# Reading a minibinder interface on YbeY, swap by swap

A tyrosine sits near the end of a lysine- and arginine-rich helix in our target, the endoribonuclease YbeY from the Parcubacteria group. Its ring offers both an oily face and a polar tip, and a 63-residue minibinder is modelled against it and the neighbouring strands.

Target: MDNKEFCTIKNETKGKLPSLPFVSIKEKILGKKYDLSIIFLKEKDQKKINRKYRGKNKSTNILSFPLEKLSGEITFDPQKVKKDAPLFKMRYREFLKLLFIHGCLHLKGFEHSSRMEKEEQKFMKMFS

Starting binder: MSRRRARRRGGLTFAEQLLALESELEALLAAGDPDEEAIRAVERAQRRLLEEYGMKAYDFEDR

The two are predicted to dock like this:
């Protein structure tokens, strides 16, 4: 009923974003009561966060922050997502979906593993 | 206050709070007569924000 209170989406860029079912994906992976914030940032802002939080003076396509047990935040640089997508032989929308699923799985507690990769494939197929 | 409200101030997300503090720091550093006490206060606020919510962030390149 009040799912938008637990999934906030903000676009801080000038570009239009691909149409993805962010709320549905978030609810399936993290549950309806997980408080997720999703923000699309300009390259300069994602670079600042990456520098302050990870010590890297460059932007990155996605960052996932497990803030509390039932809350987290995901930031995207959509320009970098679009630029990186061909490197993974994917179109922009499909790569953004993979990144979002990947971020949600980390917030759920997965570390990189073959099990996490199987979960990624499962959800990519579910939301094809 | 609930954890949900403590984590969001004035409707700002974690990333927005960190960026707002960074913008404030940039303005203080650019001043012709930098206020060193204000600069240290902003830096402490940034550090507290990062430490309060843990230091582990995930990106796709760490796979």
């Amino acid at each position: 009923m009040d799912n938008k209170e637990f999934c906030t989406i903000k676009n801080e860029t000038k570009g239009k974003l691909p149409s993805l079912p962010f709320v549905s994906i978030k609810e399936k992976i993290l549950g309806k009561k997980y408080d997720l914030s999703i923000i699309f940032l300009k390259e300069k802002d994602q670079k600042k966060i990456n520098r302050k939080y990870r010590g890297k003076n460059k932007s990155t396509n996605i960052l996932s922050f497990p803030l509390e047990k039932l809350s987290g935040e995901i930031t995207f640089d959509p320009q970098k997502v679009k630029k990186d997508a061909p490197l993974f032989k994917m179109r922009y929308r499909e790569f953004l979906k993979l990144l979002f699923i990947h971020g949600c799985l980390h917030l759920k507690g997965f570390e990189h593993s073959s099990r996490m990769e199987k979960e990624e494939q499962k959800f990519m197929k579910m939301f094809s | 206050m609930s954890r949900r409200r403590a984590r969001r101030r004035g409707g700002l997300t974690f990333a927005e709070q960190l960026l707002a503090l960074e913008s404030e720091l940039e303005a203080l550093l650019a001043a012709g007569d930098p206020d060193e006490e204000a600069i240290r206060a902003v830096e402490r606020a940034q550090r507290r924000l990062l430490e309060e919510y843990g230091m582990k962030a995930y990106d796709f390149e760490d796979r």

Nothing here is measured in a lab: the structures and the verdict on each variant are all computed. Every variant is made from, and compared with, the best design so far, called the parent sequence. Swaps always refer to the binder.

## E16Q and K56W

So here's the deal with E16Q plus K56W: predicted binding is about the same. In the binder's second helix, Q16 trades a salt bridge to target K10 for hydrogen bonds to K10 and E12, removing a like-charge pairing with E12. In the binder's tail, W56 loses a backbone hydrogen bond to target Y53 and only grazes the surface. Gains and losses may cancel, and the parent sequence stays.

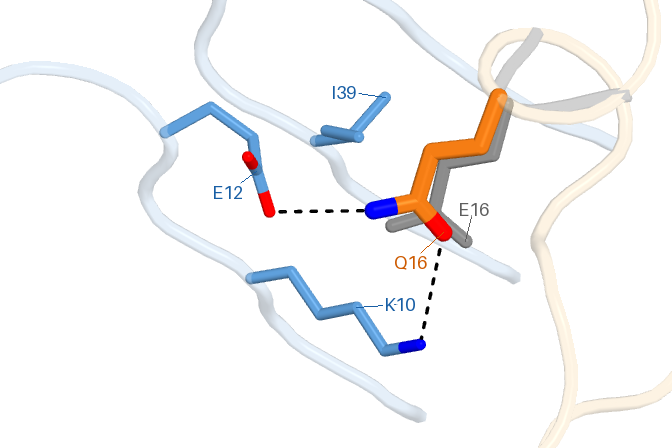
E16Q beside target K10, E12 and I39, with the old side chain gray, the new one orange and target residues blue. Only one of the repeated predictions is pictured each time, with dashes for its possible hydrogen bonds; the text counts only contacts that most of the models share.

## A15G and Q46M

Variant A15G plus Q46M gives a large predicted affinity loss, with no reliable placement of the binder. In the parent sequence, A15's backbone hydrogen-bonds to target E73, and Q46, in the third helix, hydrogen-bonds to target K52. Glycine may loosen the second helix, and methionine cannot replace the amide's bond, but either swap could be responsible. Both are dropped.

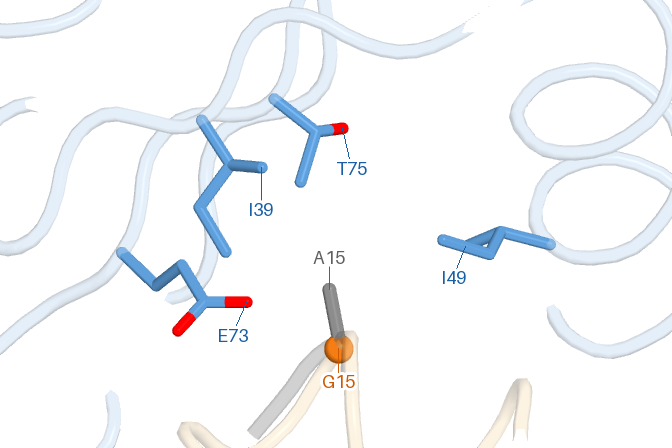
A15G with target I39, I49, E73 and T75.

## A57G and F60M

The A57G plus F60M variant is predicted to bind about equally. In the tail, A57 rests against target Y53, R54 and F65, while F60 fills a hydrophobic pocket of target F88, F95, L98, L99 and H102. Their replacements make only glancing contact. The contacts do not explain why this costs so little, and neither swap is kept.

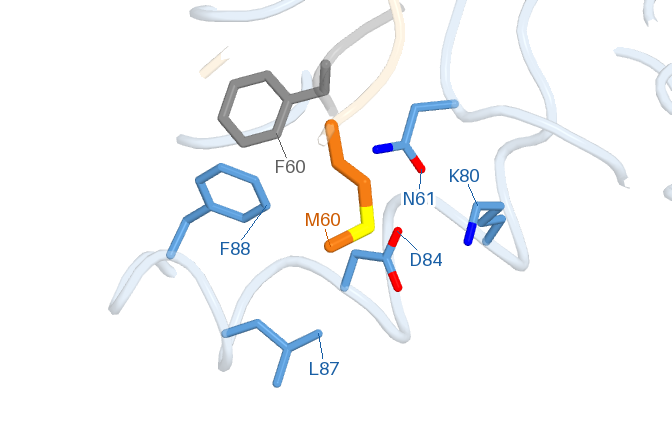
F60M with target N61, K80, D84, L87 and F88, the old binder overlaid on the new pose.

## E22H

Here is the call for E22H: predicted binding is down. E22, on the second helix, forms salt bridges with target R51 and K52, whereas histidine merely leans on target K48. A mostly neutral ring seems a poor substitute for an acid facing this basic helix, so E22 stays.

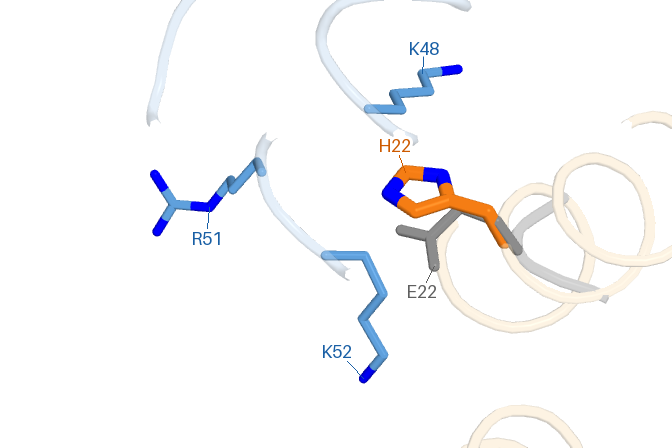
E22H near target K48, R51 and K52.

## F14Y and R63Q

With F14Y and R63Q, binding is expected to stay level with the parent sequence. At the start of the second helix, Y14 preserves the packing on target F65 and L67 and adds a hydrogen bond to target Y53. At the binder's C-terminus, Q63 touches target H112 as arginine does. The existing contacts largely survive, the extra bond brings no evident benefit, and the pair is set aside.

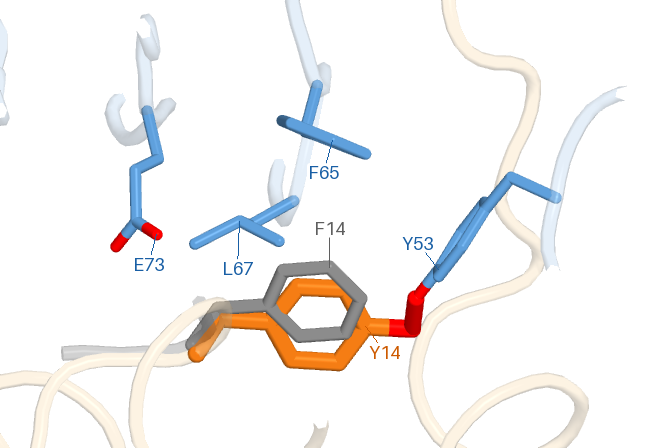
F14Y among target Y53, F65, L67 and E73.

## Y58S

The story for Y58S is that predicted binding hardly changes. In the tail, Y58 pairs its backbone with target S64 and lays its ring against P66, H106 and E111. Serine keeps the H106 contact and hydrogen-bonds to target H102. The ring appears dispensable, though the parent sequence retains it.

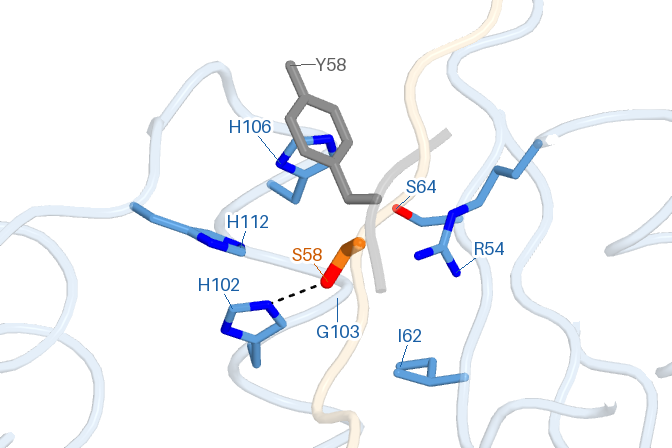
Y58S with target R54, S64, H102, H106 and H112.

## L19D

Variant L19D brings a large predicted loss, and the complex no longer settles into a trustworthy pose. L19, on the second helix, nestles among target L41, D45, K48 and I49. Aspartate would bury a charge against hydrophobic side chains and beside another acid, which plausibly explains the collapse. Leucine stays.

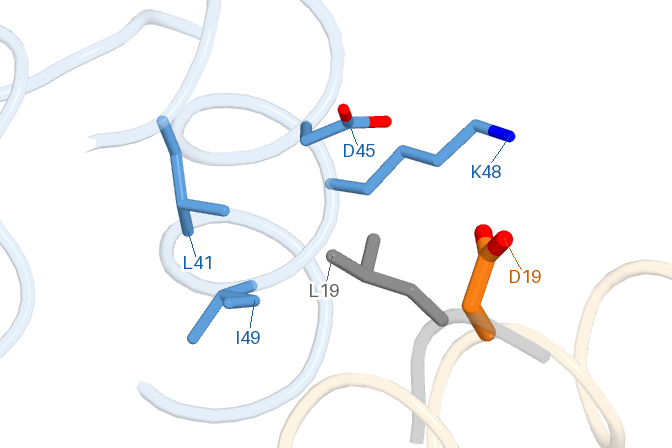
L19D against target L41, D45, K48 and I49.

## R8S and E61W

The R8S plus E61W variant binds about equally, by prediction. R8, in the loop after the first helix, only brushes the target, so serine gives up little. In the tail, W61 exchanges a salt bridge with target K58 for packing on target F88, perhaps an even trade. Neither is carried forward.

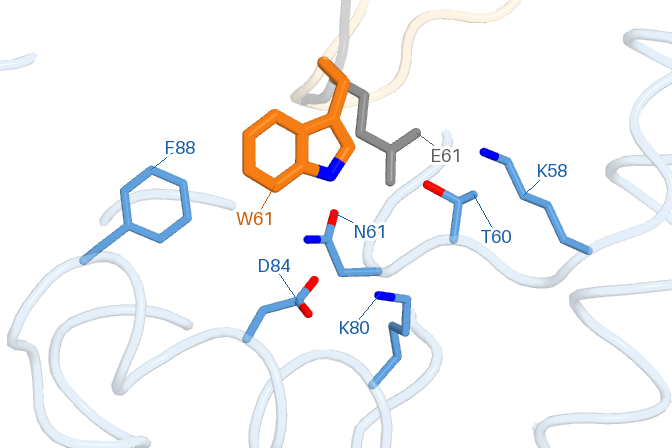
E61W near target K58, T60, N61 and F88.

## E22R

The call for E22R is that predicted binding is sharply down, with no dependable pose. Arginine puts a positive charge where glutamate pairs with target R51 and K52. Alongside E22H, this suggests that removing the negative charge hurts and reversing it hurts more. The swap is discarded.

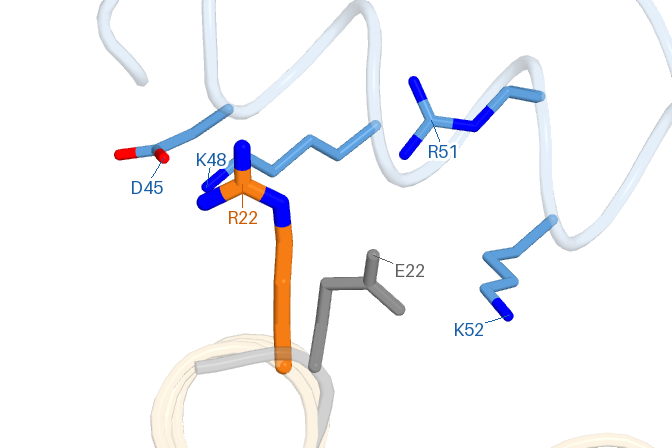
E22R with target D45, K48, R51 and K52, the variant overlaid on the earlier design's pose.

## A15V

Once A15V is in place, binding is expected to increase. Valine keeps alanine's backbone hydrogen bond to target E73 and adds packing against target I39, F65, E73 and T75. Its branched side chain probably fills space over the target's strands that a methyl group leaves empty. This variant becomes the parent sequence.

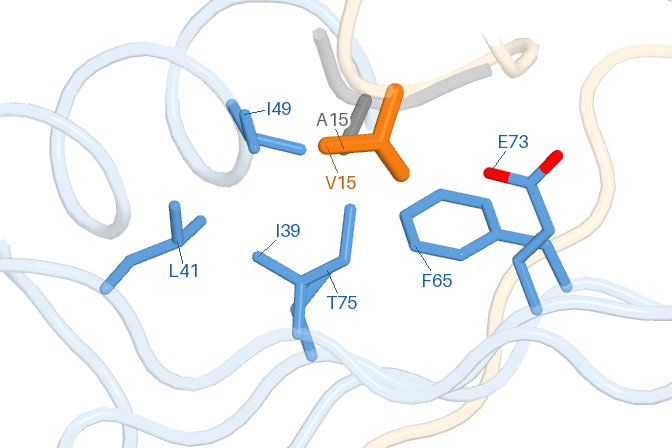
A15V among target I39, L41, I49, F65, E73 and T75.

## E26V

So here's the deal with E26V: it is predicted to bind worse. E26, farther along the second helix, forms a salt bridge with target K48, while valine finds no lasting partner. The target's basic helix again seems to favor an acid, and E26 stays.

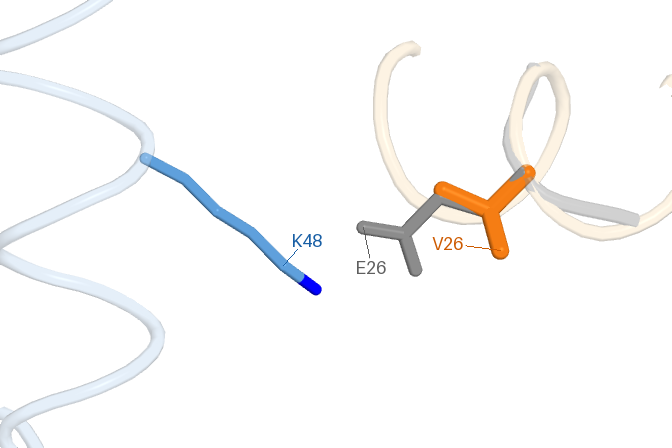
E26V opposite target K48.

## R5S and D59A

Variant R5S plus D59A yields a predicted affinity gain. In the first helix, R5 hardly reaches the target, whereas S5 hydrogen-bonds to target E68. In the tail, A59 still packs on target R54 but gives up the salt bridge, and binder E61 picks one up with that arginine. Easing the crowd of acids in the tail may help, but the two swaps cannot be credited separately. Both join the parent sequence.

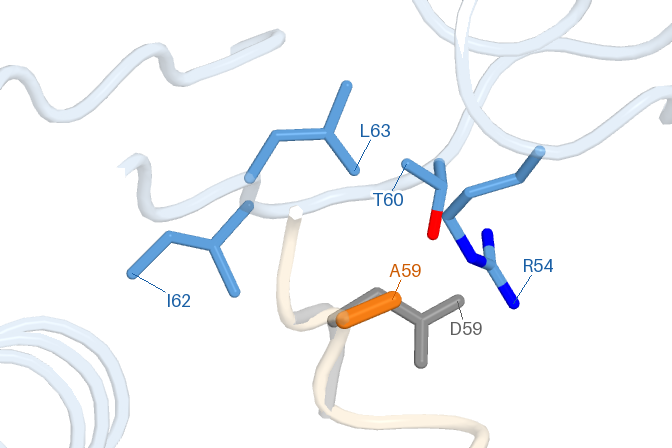
D59A with target R54, T60, I62 and L63.

## F14P and L18M

The F14P plus L18M variant is predicted to bind better. P14 keeps only the contact with target L67, losing the ring's other packing and the backbone hydrogen bond to E73. One turn along, M18 extends leucine's contact with target I49 to K52 and Y53. Proline often suits the start of a helix, and flexible methionine may take over space the ring vacates, though neither swap is tested alone. Both are carried forward.

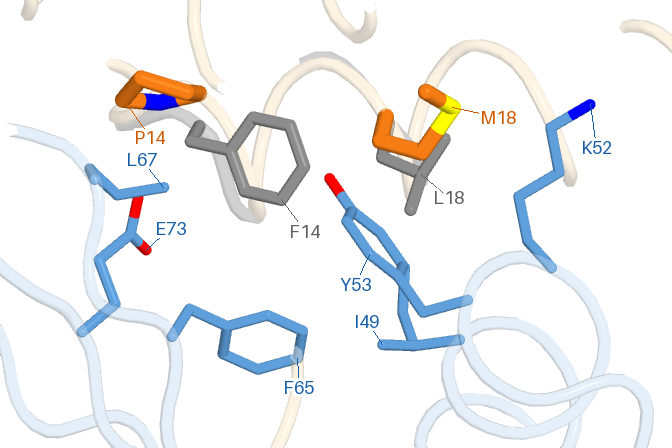
F14P and L18M with target I49, K52, Y53, F65, L67 and E73.

## R7A

Here is the call for R7A: predicted binding is flat. The first helix loses R7's salt bridges to target D35 and E73, but A7's backbone bonds to target E68, and binder S5 makes new hydrogen bonds nearby. This end of the binder seems able to rearrange and compensate. The parent sequence is unchanged.

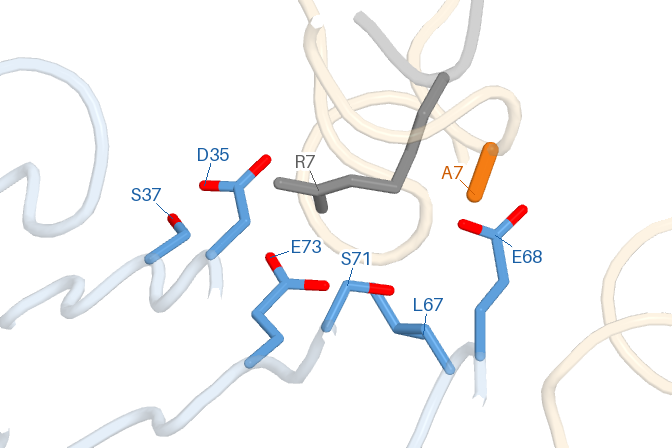
R7A near target D35, S37, E68, S71 and E73.

## V15A and L19F

With V15A and L19F, binding is expected to fall steeply, and no credible pose emerges. In the parent sequence, V15 packs on target I49, F65 and E73, and L19 on L41, D45, K48 and I49. Alanine presumably gives up that packing, while phenylalanine may be too bulky for its niche. Since earlier designs dock with A15, the ring is suspect, but this is not isolated. Both swaps are dropped.

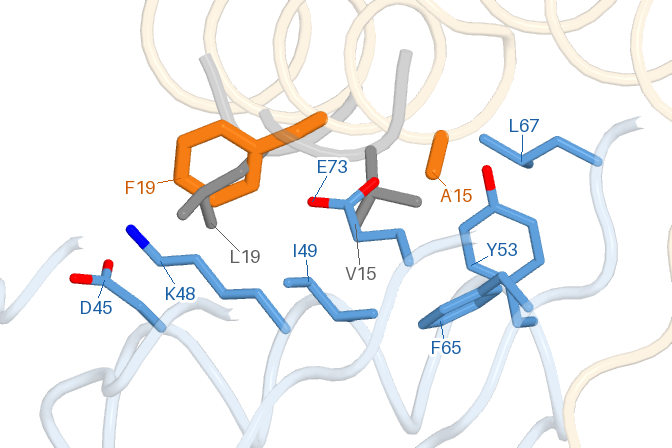
V15A and L19F with target D45, K48, I49, Y53, F65, L67 and E73.

## Y53F and A59F

The story for Y53F plus A59F is weaker predicted binding. Binder Y53, ending the third helix, touches target L67 and E68, while phenylalanine keeps only L67. F59 still packs on target R54 and adds a backbone hydrogen bond to target H102. Several contacts elsewhere slip, so the lost hydroxyl or the added bulk may shift the fit. Neither swap is kept.

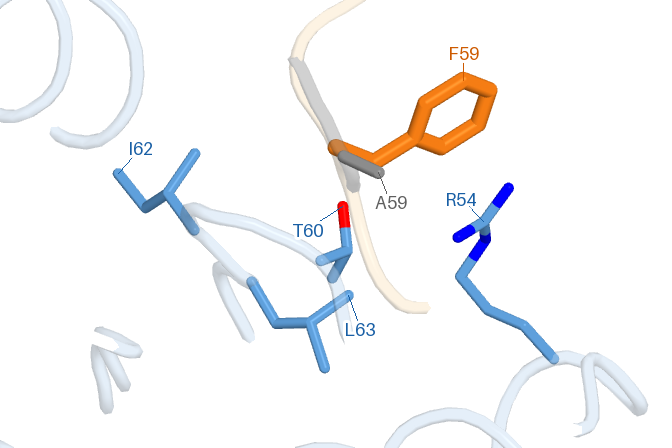
A59F beside target R54, T60, I62 and L63.

## Q46N and E61N

Variant Q46N plus E61N shows a large predicted loss. The shorter N46 scarcely reaches target K52, and N61 surrenders salt bridges to target R54 and K58 and a hydrogen bond to T60. An earlier variant tolerates tryptophan at 61, but it gains packing and still has D59 to pair with R54. Lost reach and lost charge may both matter here, and the parent sequence stands.

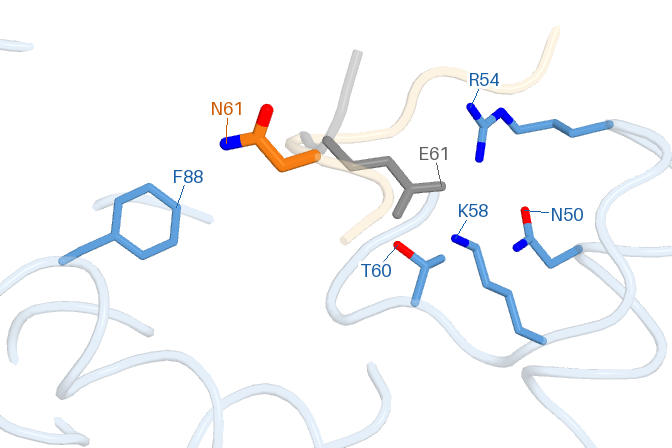
E61N with target N50, R54, K58, T60 and F88.

## E26Q and F60L

The E26Q plus F60L variant is predicted to bind far worse. Q26 loses the salt bridge to target K48, while L60 touches the same pocket residues as phenylalanine. The result with E26V points toward the missing charge, although a looser pocket fit could contribute. Both swaps are rejected.

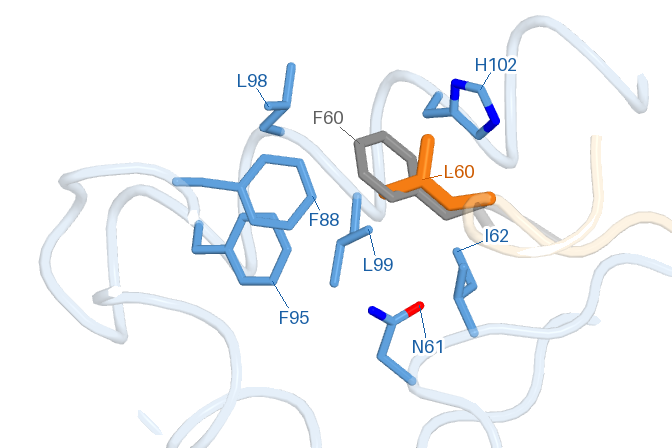
F60L among target F88, F95, L98, L99 and H102.

## P14F and E61D

The call for P14F plus E61D is that predicted binding is down. F14 regains its contacts with target Y53, F65 and E73, but binder M18 loses its packing on target I49 and Y53, hinting that the two side chains compete for room. The shorter D61 holds target R54 but no longer reaches K58 or T60. Either change could account for the drop, and neither is kept.

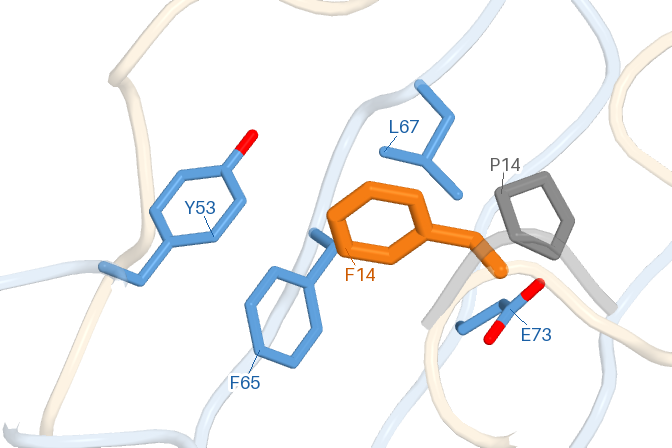
P14F with target Y53, F65, L67 and E73.

## The resulting binder

The best design carries R5S, F14P, A15V, L18M and D59A. Its modelled interface is confident, and its predicted binding is far better than the starting binder's.

Final binder: MSRRSARRRGGLTPVEQMLALESELEALLAAGDPDEEAIRAVERAQRRLLEEYGMKAYAFEDR

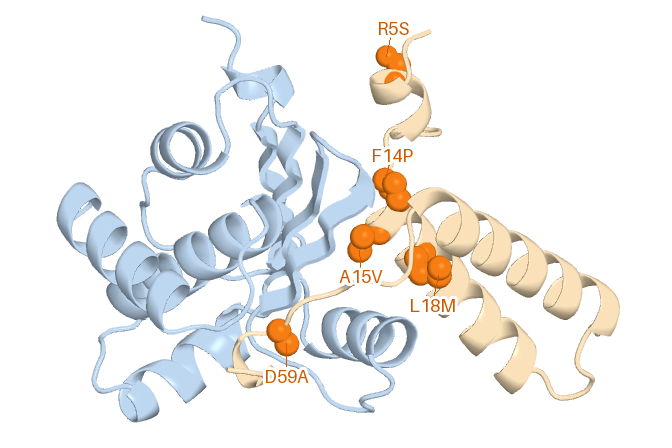
The whole final complex, with the target pale blue, the binder pale orange and side chains that differ from the start as orange spheres.

## What this target wants

The predictions place the heart of the interface on the binder's second helix. They favor a small branched hydrophobe at 15, over target I49 and F65, and leucine at 19, between target L41 and I49. Proline at 14 and methionine at 18 are favored as a pair. Positions 22 and 26 do best as glutamates, facing target K52 and K48.

With less certainty, because the swaps come in pairs, the predictions favor serine at 5 with alanine at 59, glutamine at 46, and a glutamate at 61 that reaches both target R54 and K58. Binder F60 occupies a hydrophobic pocket, but its importance is unsettled, and positions 7 and 58 tolerate much smaller side chains.

The changes to avoid, by these predictions, are an acid at 19, a positive charge at 22, and loss of the negative charge at 22 or 26. Glycine at 15 and an aromatic ring at 19 also deserve caution, although each appears only alongside another swap.